# Editing a minibinder against a bacterial response regulator

The target was a response regulator transcription factor from Bacilli, and the sequence used may represent only part of the protein. Its binding site consisted of an exposed strand, the helices on either side and nearby loops.

Target sequence: MCSVKTIILTTFANKNYFQTAVGAHVNGYLLKDIPSDDLIQSIHEVMAGKTIYSPELVSSILGDVDNPLSDKETQILAEIRKGSSTAEIAKELFLSNGTVRNYISSILSKLGAANRIEALNIAEKRKWL

Starting minibinder, 65 residues: SEYVRIYIIDGNRVGVLPLLRAGRITREELERARERAERALEEGDLTEEEALEHLREVLRAARAQ

A model of the two together, with the target as the first chain:
């Protein structure tokens, strides 16, 4: 049996799928909507020994690969960006004040931030917001 | 090696094209294979965890060849 080269076509950057593909040493990781003529070109390059990754998918994945924030933590930070107090966040998200403080503490710990303003700056710089 | 295996991943769904002979595939043949694989995706129903495990198994088997 000849060896078989492997190409993955996908619609969105999903870091779990990407990490699985990289770990398996797939030969191509491309957009699902790639035109067929371009896919044929990529197949020829892969058969010649190249590994082909879509720049668009790699860019999207790299931008999100180290995001430690949960969806709820992101919601909390978005409220902080609006200038909401702990009580206002709790009311808006249907949480207790204590629960909101626990989320903020978790955000600070995950981002290595000393306060909520620093946490907001870190998350905005990393484009996690 | 003259063959390529192409997987399509769309959300939680994983599809596969027929094994393709790289030096002989035409654009029209590839288009038909892609359409068929995408139609099969619409009928699939896996959770993300199941799809990831399926992908791992398939890739592991492909490397063992």
């Amino acid at each position: 049996m000849c060896s078989v080269k492997t190409i993955i076509l996908t619609t969105f950057a999903n870091k779990n799928y990407f990490q699985t593909a990289v770990g398996a040493h797939v030969n191509g990781y491309l957009l699902k909507d790639i035109p067929s003529d371009d896919l044929i070109q990529s197949i020829h390059e892969v058969m010649a020994g190249k590994t082909i990754y879509s720049p668009e998918l790699v860019s999207s994945i790299l931008g999100d690969v180290d995001n430690p924030l949960s969806d709820k933590e992101t919601q909390i930070l978005a409220e902080i960006r609006k200038g909401s107090s702990t009580a206002e966040i709790a009311k808006e998200l249907f949480l207790s004040n204590g629960t909101v403080r626990n989320y903020i503490s978790s955000i600070l710990s995950k981002l290595g931030a000393a306060n909520r303003i620093e946490a907001l700056n870190i998350a905005e710089k990393r484009k996690w917001l | 090696s003259e063959y390529v295996r192409i997987y399509i991943i769309d959300g939680n769904r994983v599809g596969v094209l027929p094994l393709l002979r790289a030096g002989r595939i035409t654009r029209e043949e590839l288009e038909r294979a892609r359409e068929r694989a995408e139609r099969a995706l619409e009928e699939g129903d896996l959770t993300e965890e199941e799809a990831l495990e399926h992908l791992r198994e398939v890739l592991r088997a492909a490397r063992a060849q």

None of these binders was made or assayed, so every structure and outcome here is a computed prediction.

In the starting model, the binder's first strand paired with the target strand through backbone hydrogen bonds to K5, I7 and L9. The binder's first helix lay against target K32 to I40, and its second against target N14 to V26. Each step applied one or more edits to the running best, initially the starting design, and was compared with it.

Step 1. Swapping in Y7T left the binder an about equally good predicted binder of the target. The tyrosine, on the binder's first strand, had packed against target T6, whereas threonine leaned on target I8. The backbone hydrogen bonds to target I7 and L9 survived, suggesting that strand pairing mattered more here than the aromatic ring. The edit was not kept.

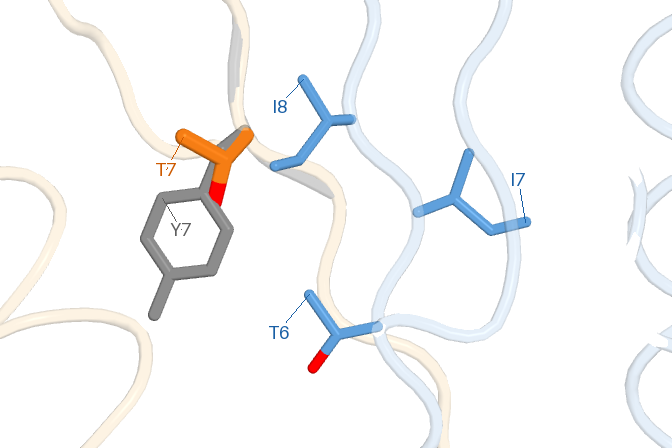
Y7T beside target T6, I7 and I8, with the old side chain in gray, the new one in orange and target residues in blue. These views use one predicted model apiece and draw its polar contacts as dashes; a bond that most other predictions lack is treated as absent in the text.

Step 2. With I6V, the binder was expected to bind about as before. Both isoleucine and valine at this strand position packed against target L9. Valine is one carbon smaller but has the same strand-friendly branching, which was apparently enough. The running best stayed the same.

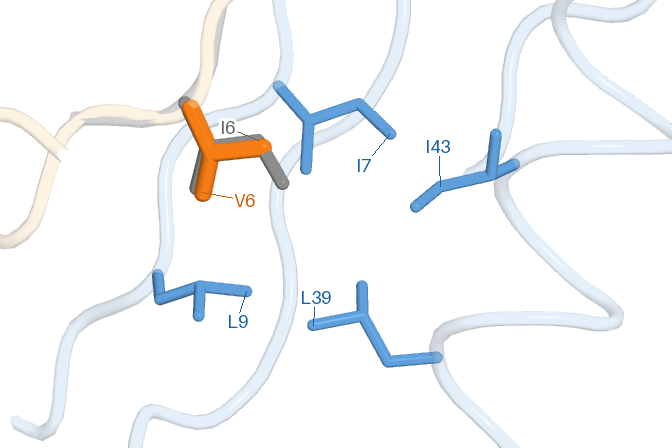
I6V with target I7, L9, L39 and I43.

Step 3. Following V4Q, the modelled binder bound far more weakly. The binder's valine, early in the first strand, had nestled against target K5, I7 and I43. Glutamine still touched K5 and I43 and reached target M47, but lost I7. New packing of binder R5 on target V4 and binder I6 on target I7 did not compensate. A flexible polar amide was probably a poor match for this largely hydrophobic spot, and the edit was dropped.

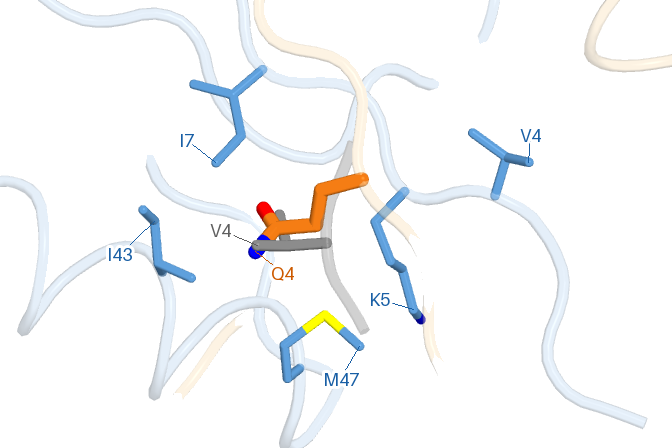
V4Q among target V4, K5, I7, I43 and M47.

Step 4. Swapping in I6M+R27Y+E31Q left a far weaker predicted binder. Beforehand, binder I6 had packed on target L9, while in the first helix R27 had formed a salt bridge with target D37 and E31 a hydrogen bond with target S36. The variant could not be placed reliably on the target, so its contacts were unknown and no single edit could be blamed. All three were discarded.

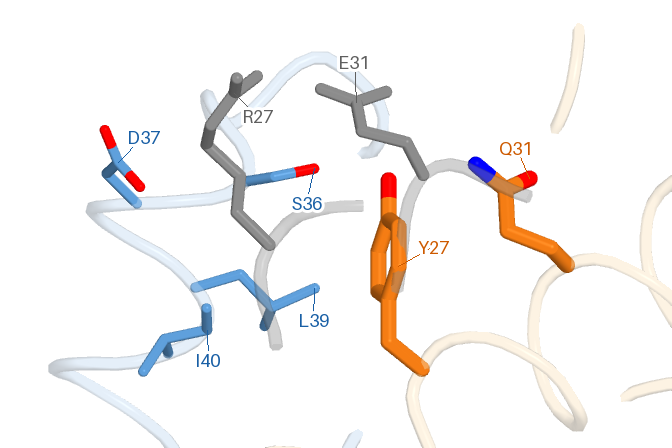
R27Y and E31Q near target S36, D37, L39 and I40, with the variant laid onto the earlier design's pose.

Step 5. With V14I+R27V+R63E, the binder was predicted to bind far less avidly. Binder V14, on the second strand, had made no lasting target contact. R27 had paired with target D37, and R63, in the second helix, had packed on target A24 and hydrogen bonded to its backbone. Replacing both arginines made the binder considerably more negative, but with no trustworthy model of the complex the cause remained open. The running best was retained.

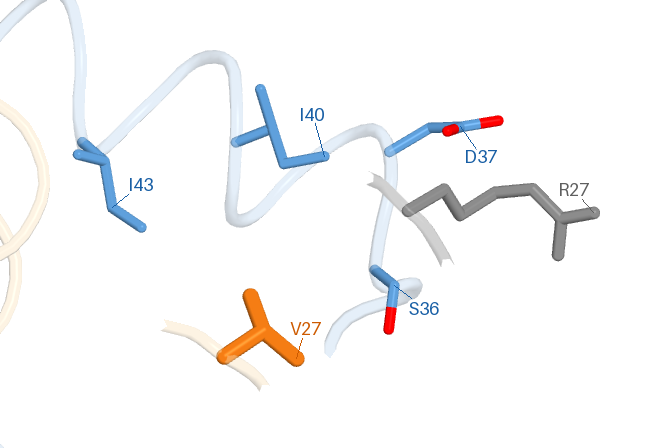
R27V near target S36, D37, I40 and I43, with the variant laid onto the earlier design's pose.

Step 6. Following I6V+V14T+E48I, computed binding was about as strong as before. Valine at binder position 6 again packed on target L9, and position 14 remained without a steady partner. Isoleucine at position 48, in the second helix, gave up the glutamate's hydrogen bond to target N14 and made no regular contact in its place. That bond appeared dispensable, at least in this combination. None of the edits was carried forward.

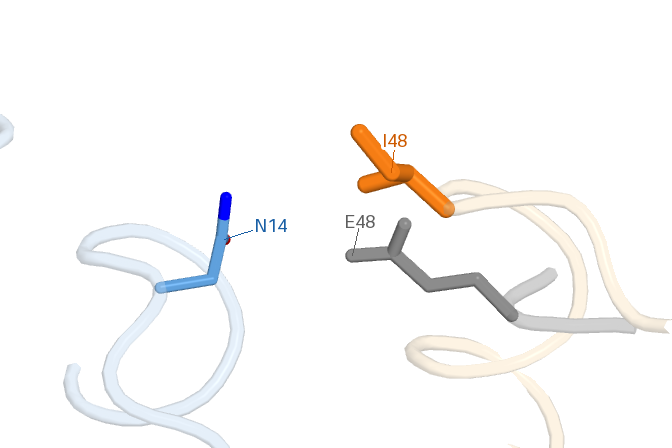
E48I beside target N14, with the old binder laid onto the new pose.

Step 7. Swapping in E31Q+L52K+R56K left predicted binding roughly unchanged. Glutamine preserved the hydrogen bond to target S36. In the binder's second helix, L52 had packed on target N16 and Y17, and R56 had grazed target T20; neither lysine held a steady contact. Binder E48, L55 and L59 also lost their contacts with target N14, T20 and V26, respectively. That so much could loosen at little cost suggested this helix played a supporting role. The edits were set aside.

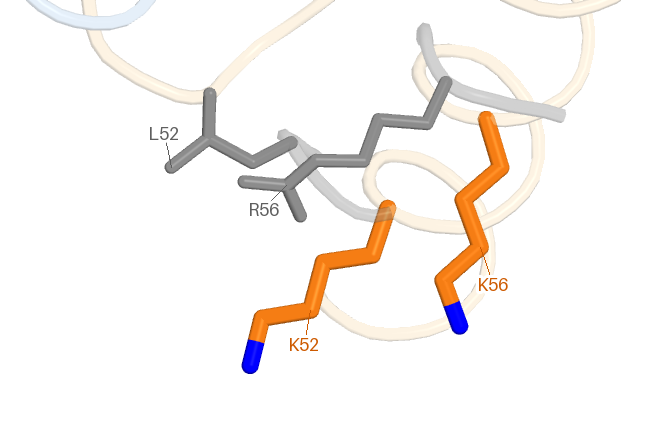
L52K and R56K, with the old binder laid onto the new pose and no target residue close enough to be drawn.

Step 8. With I6W, the binder was expected to bind far less avidly. Tryptophan kept the isoleucine's contact with target L9 and added target L39 and I43, while binder S1 gained a backbone hydrogen bond to target S3. However, binder V4 no longer packed on target K5, nor binder E31 on target S36. Since the smaller valine had been tolerated, the bulky ring may have crowded the space and shifted its neighbours. More contacts did not mean a better fit, and the edit was rejected.

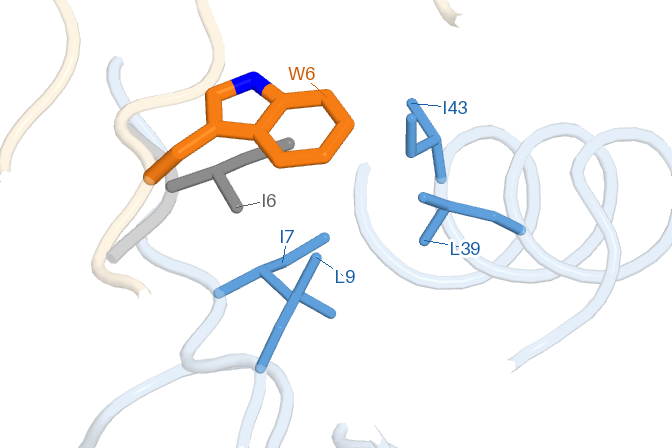
I6W among target I7, L9, L39 and I43, with the old binder laid onto the new pose.

Step 9. Following I8A, the binder bound more weakly in the prediction. The isoleucine on the binder's first strand had packed against target L9 and K32, whereas alanine only brushed L9. A methyl group was probably too small to cover the leucine and the hydrocarbon stretch of the lysine, and alanine also favors strands less. The running best kept I8.

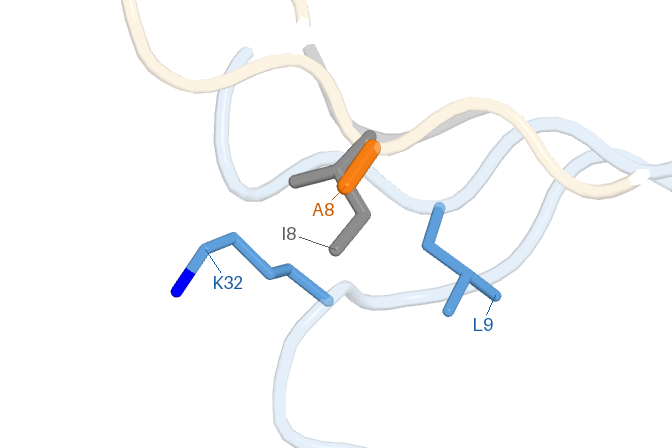
I8A beside target L9 and K32.

Step 10. Swapping in E31V left the binder about equally good by prediction. The glutamate in the binder's first helix had packed on and hydrogen bonded to target S36. Valine, which has no polar group, only just reached it. The bond seemed to contribute little, perhaps because water could take its place. The edit was not adopted.

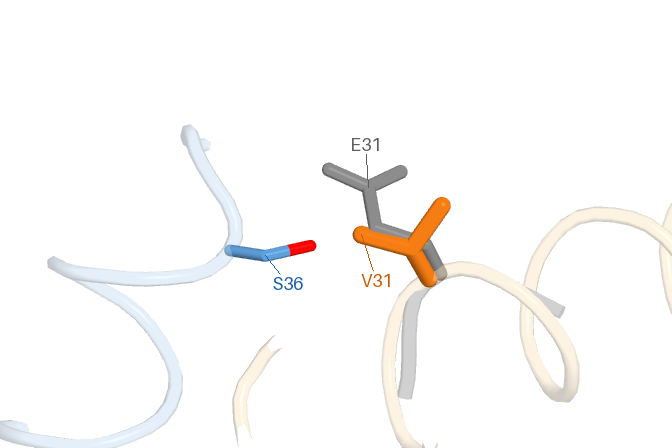
E31V beside target S36.

Step 11. With E48V, the binder was predicted to bind much as before. The hydrogen bond from the binder's second helix to target N14 gave way to a glancing touch. This single edit supported the reading of step 6, that position 48 did not need a polar partner for N14. The running best was unchanged.

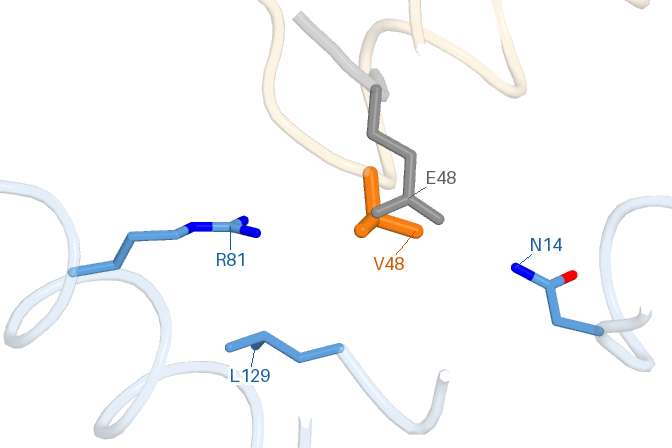
E48V with target N14, R81 and L129, with the old binder laid onto the new pose.

Step 12. Following V4A+L30Y+R34T, modelled binding was far weaker. Alanine at binder position 4 lost target K5, I7 and I43 and touched M47 instead. In the first helix, tyrosine kept the leucine's contacts with target S36, L39 and I40 and extended to L9 and I43. Binder R34 had hydrogen bonded to target S36 and the backbone of K32 and I34, and packed on I34 and L39; threonine held none of these. Elsewhere, the binder's N-terminal end gained contacts, but its I9 lost a backbone hydrogen bond to target T10. An underfilled position 4, a crowded position 30 and the missing arginine were all plausible causes that could not be separated. The set was discarded.

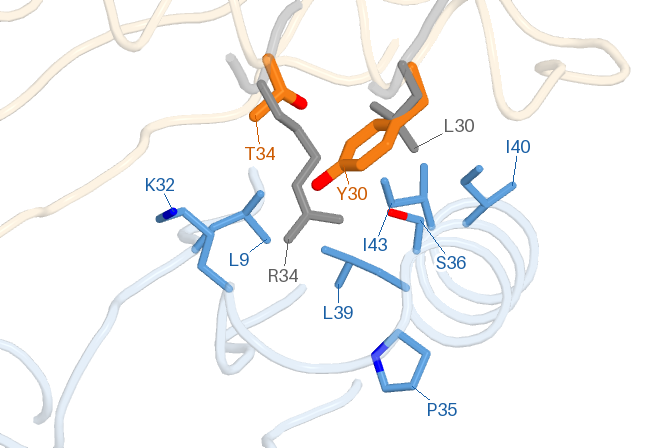
L30Y and R34T among target L9, K32, P35, S36, L39, I40 and I43.

Step 13. Swapping in Y7T+E31D+L41M left the binder a stronger predicted binder of the target. Threonine maintained the strand pairing with target I7 and L9 without the tyrosine's packing on T6. The shorter aspartate still hydrogen bonded to target S36, and position 41, in the binder's first helix, had no steady target contact as leucine or methionine. The contacts did not explain the gain. Y7T alone had made little difference, so the benefit may have come from the other edits or the combination. This variant became the running best, with all three edits carried forward.

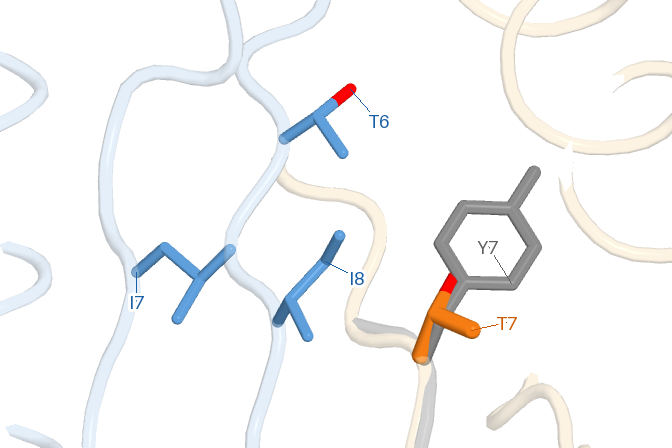
Y7T beside target T6, I7 and I8.

Step 14. With G44Q, the binder was expected to bind more avidly. This position lay in the loop between the binder's helices, and neither residue made lasting contact with the target. Replacing a flexible glycine might have steadied the fold, though the contacts offered no evidence for that. G44Q joined the running best.

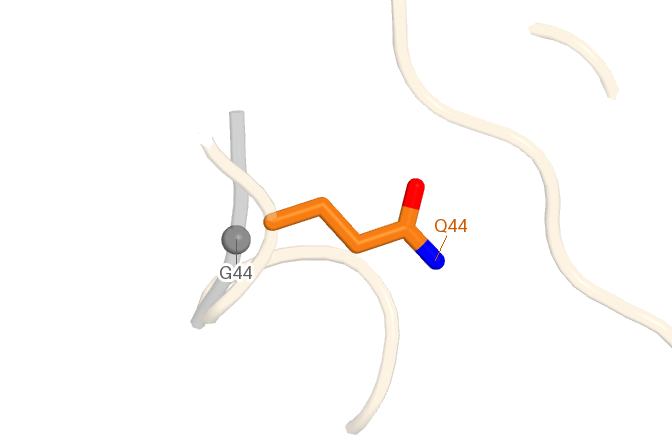
G44Q, with no target residue close enough to be drawn.

Step 15. Following D31N, predicted binding was about as strong as that of the running best. Asparagine hydrogen bonded to target S36, as aspartate had. The two are nearly the same size, so the negative charge at binder position 31 appeared unnecessary and was unlikely to explain step 13. Aspartate stayed.

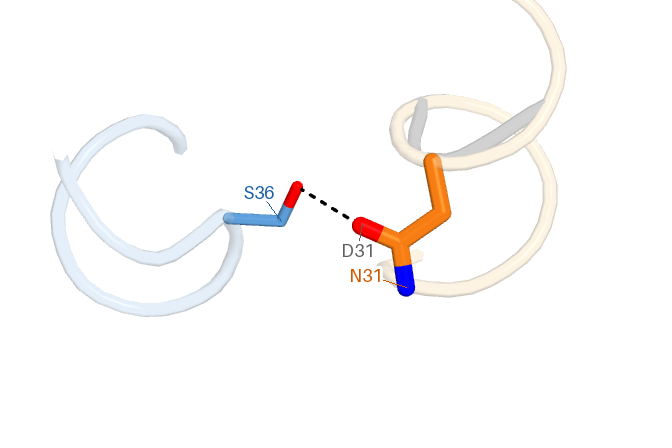
D31N beside target S36.

Step 16. Swapping in E38M left an about equally good binder in the calculation. The glutamate in the binder's first helix had both packed on target K32 and formed a salt bridge with it. Methionine retained only the packing, suggesting that a long side chain against the lysine served about as well as a charge pair. The edit was not taken up.

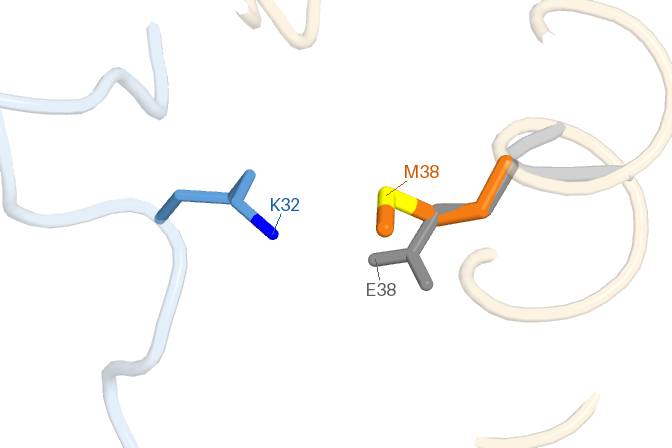
E38M beside target K32.

Step 17. With R27A, the binder was predicted to bind essentially as before. Binder position 27 lost its packing and salt bridge with target D37, and the alanine rested against target S36. Losing this salt bridge was therefore unlikely to account by itself for steps 4 and 5, although those used other replacements in an earlier design. The running best kept R27.

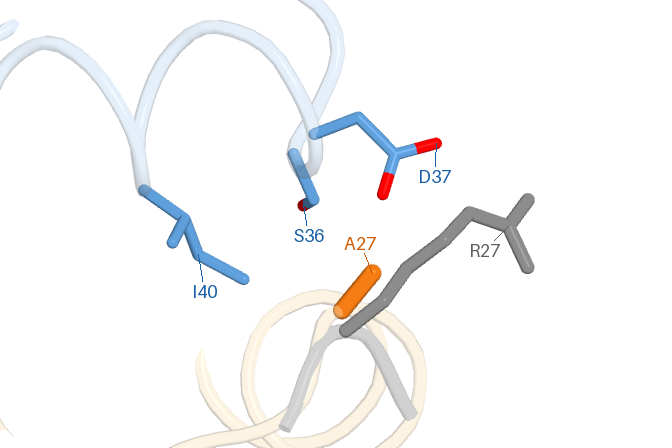
R27A near target S36, D37 and I40.

The best design overall came from step 14 and carried Y7T+E31D+L41M+G44Q. It was predicted to bind far better than the starting design, with a confidently modelled interface.

Final sequence: SEYVRITIIDGNRVGVLPLLRAGRITREELDRARERAERAMEEQDLTEEEALEHLREVLRAARAQ

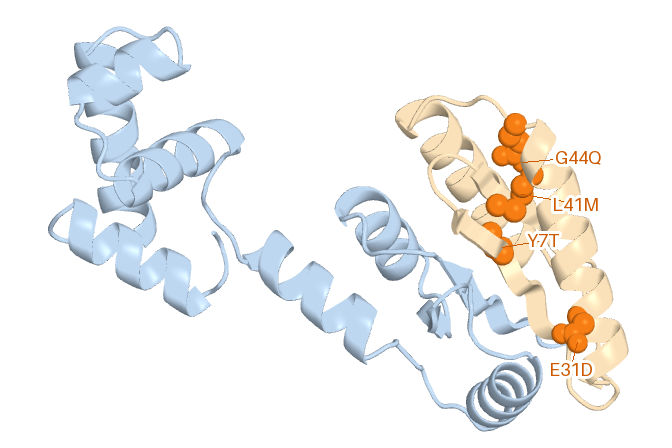
The whole final complex, with the target in pale blue, the binder in pale orange and the side chains that differ from the start as orange spheres.

Against this target, the predictions favored a binder strand paired with target K5, I7 and L9 and carrying closely fitted hydrophobic side chains. That meant valine at binder position 4 against target I7 and I43, isoleucine or valine at 6 against target L9, and isoleucine at 8 against target L9 and K32. They argued against glutamine at 4, tryptophan at 6 and alanine at 8. Binder L30, on target L39 and I40, and R34, bonded to the target loop backbone, looked worth preserving, though neither was changed alone.

The polar contacts from binder positions 27, 31, 38 and 48 could each be given up at little predicted cost, and position 7 accepted tyrosine or threonine. The gains came with edits that added no target contact of their own. The predictions thus favored keeping the hydrophobic strand intact, avoiding extra bulk at position 6, and looking for improvement around that core, including in the binder's loop between its helices.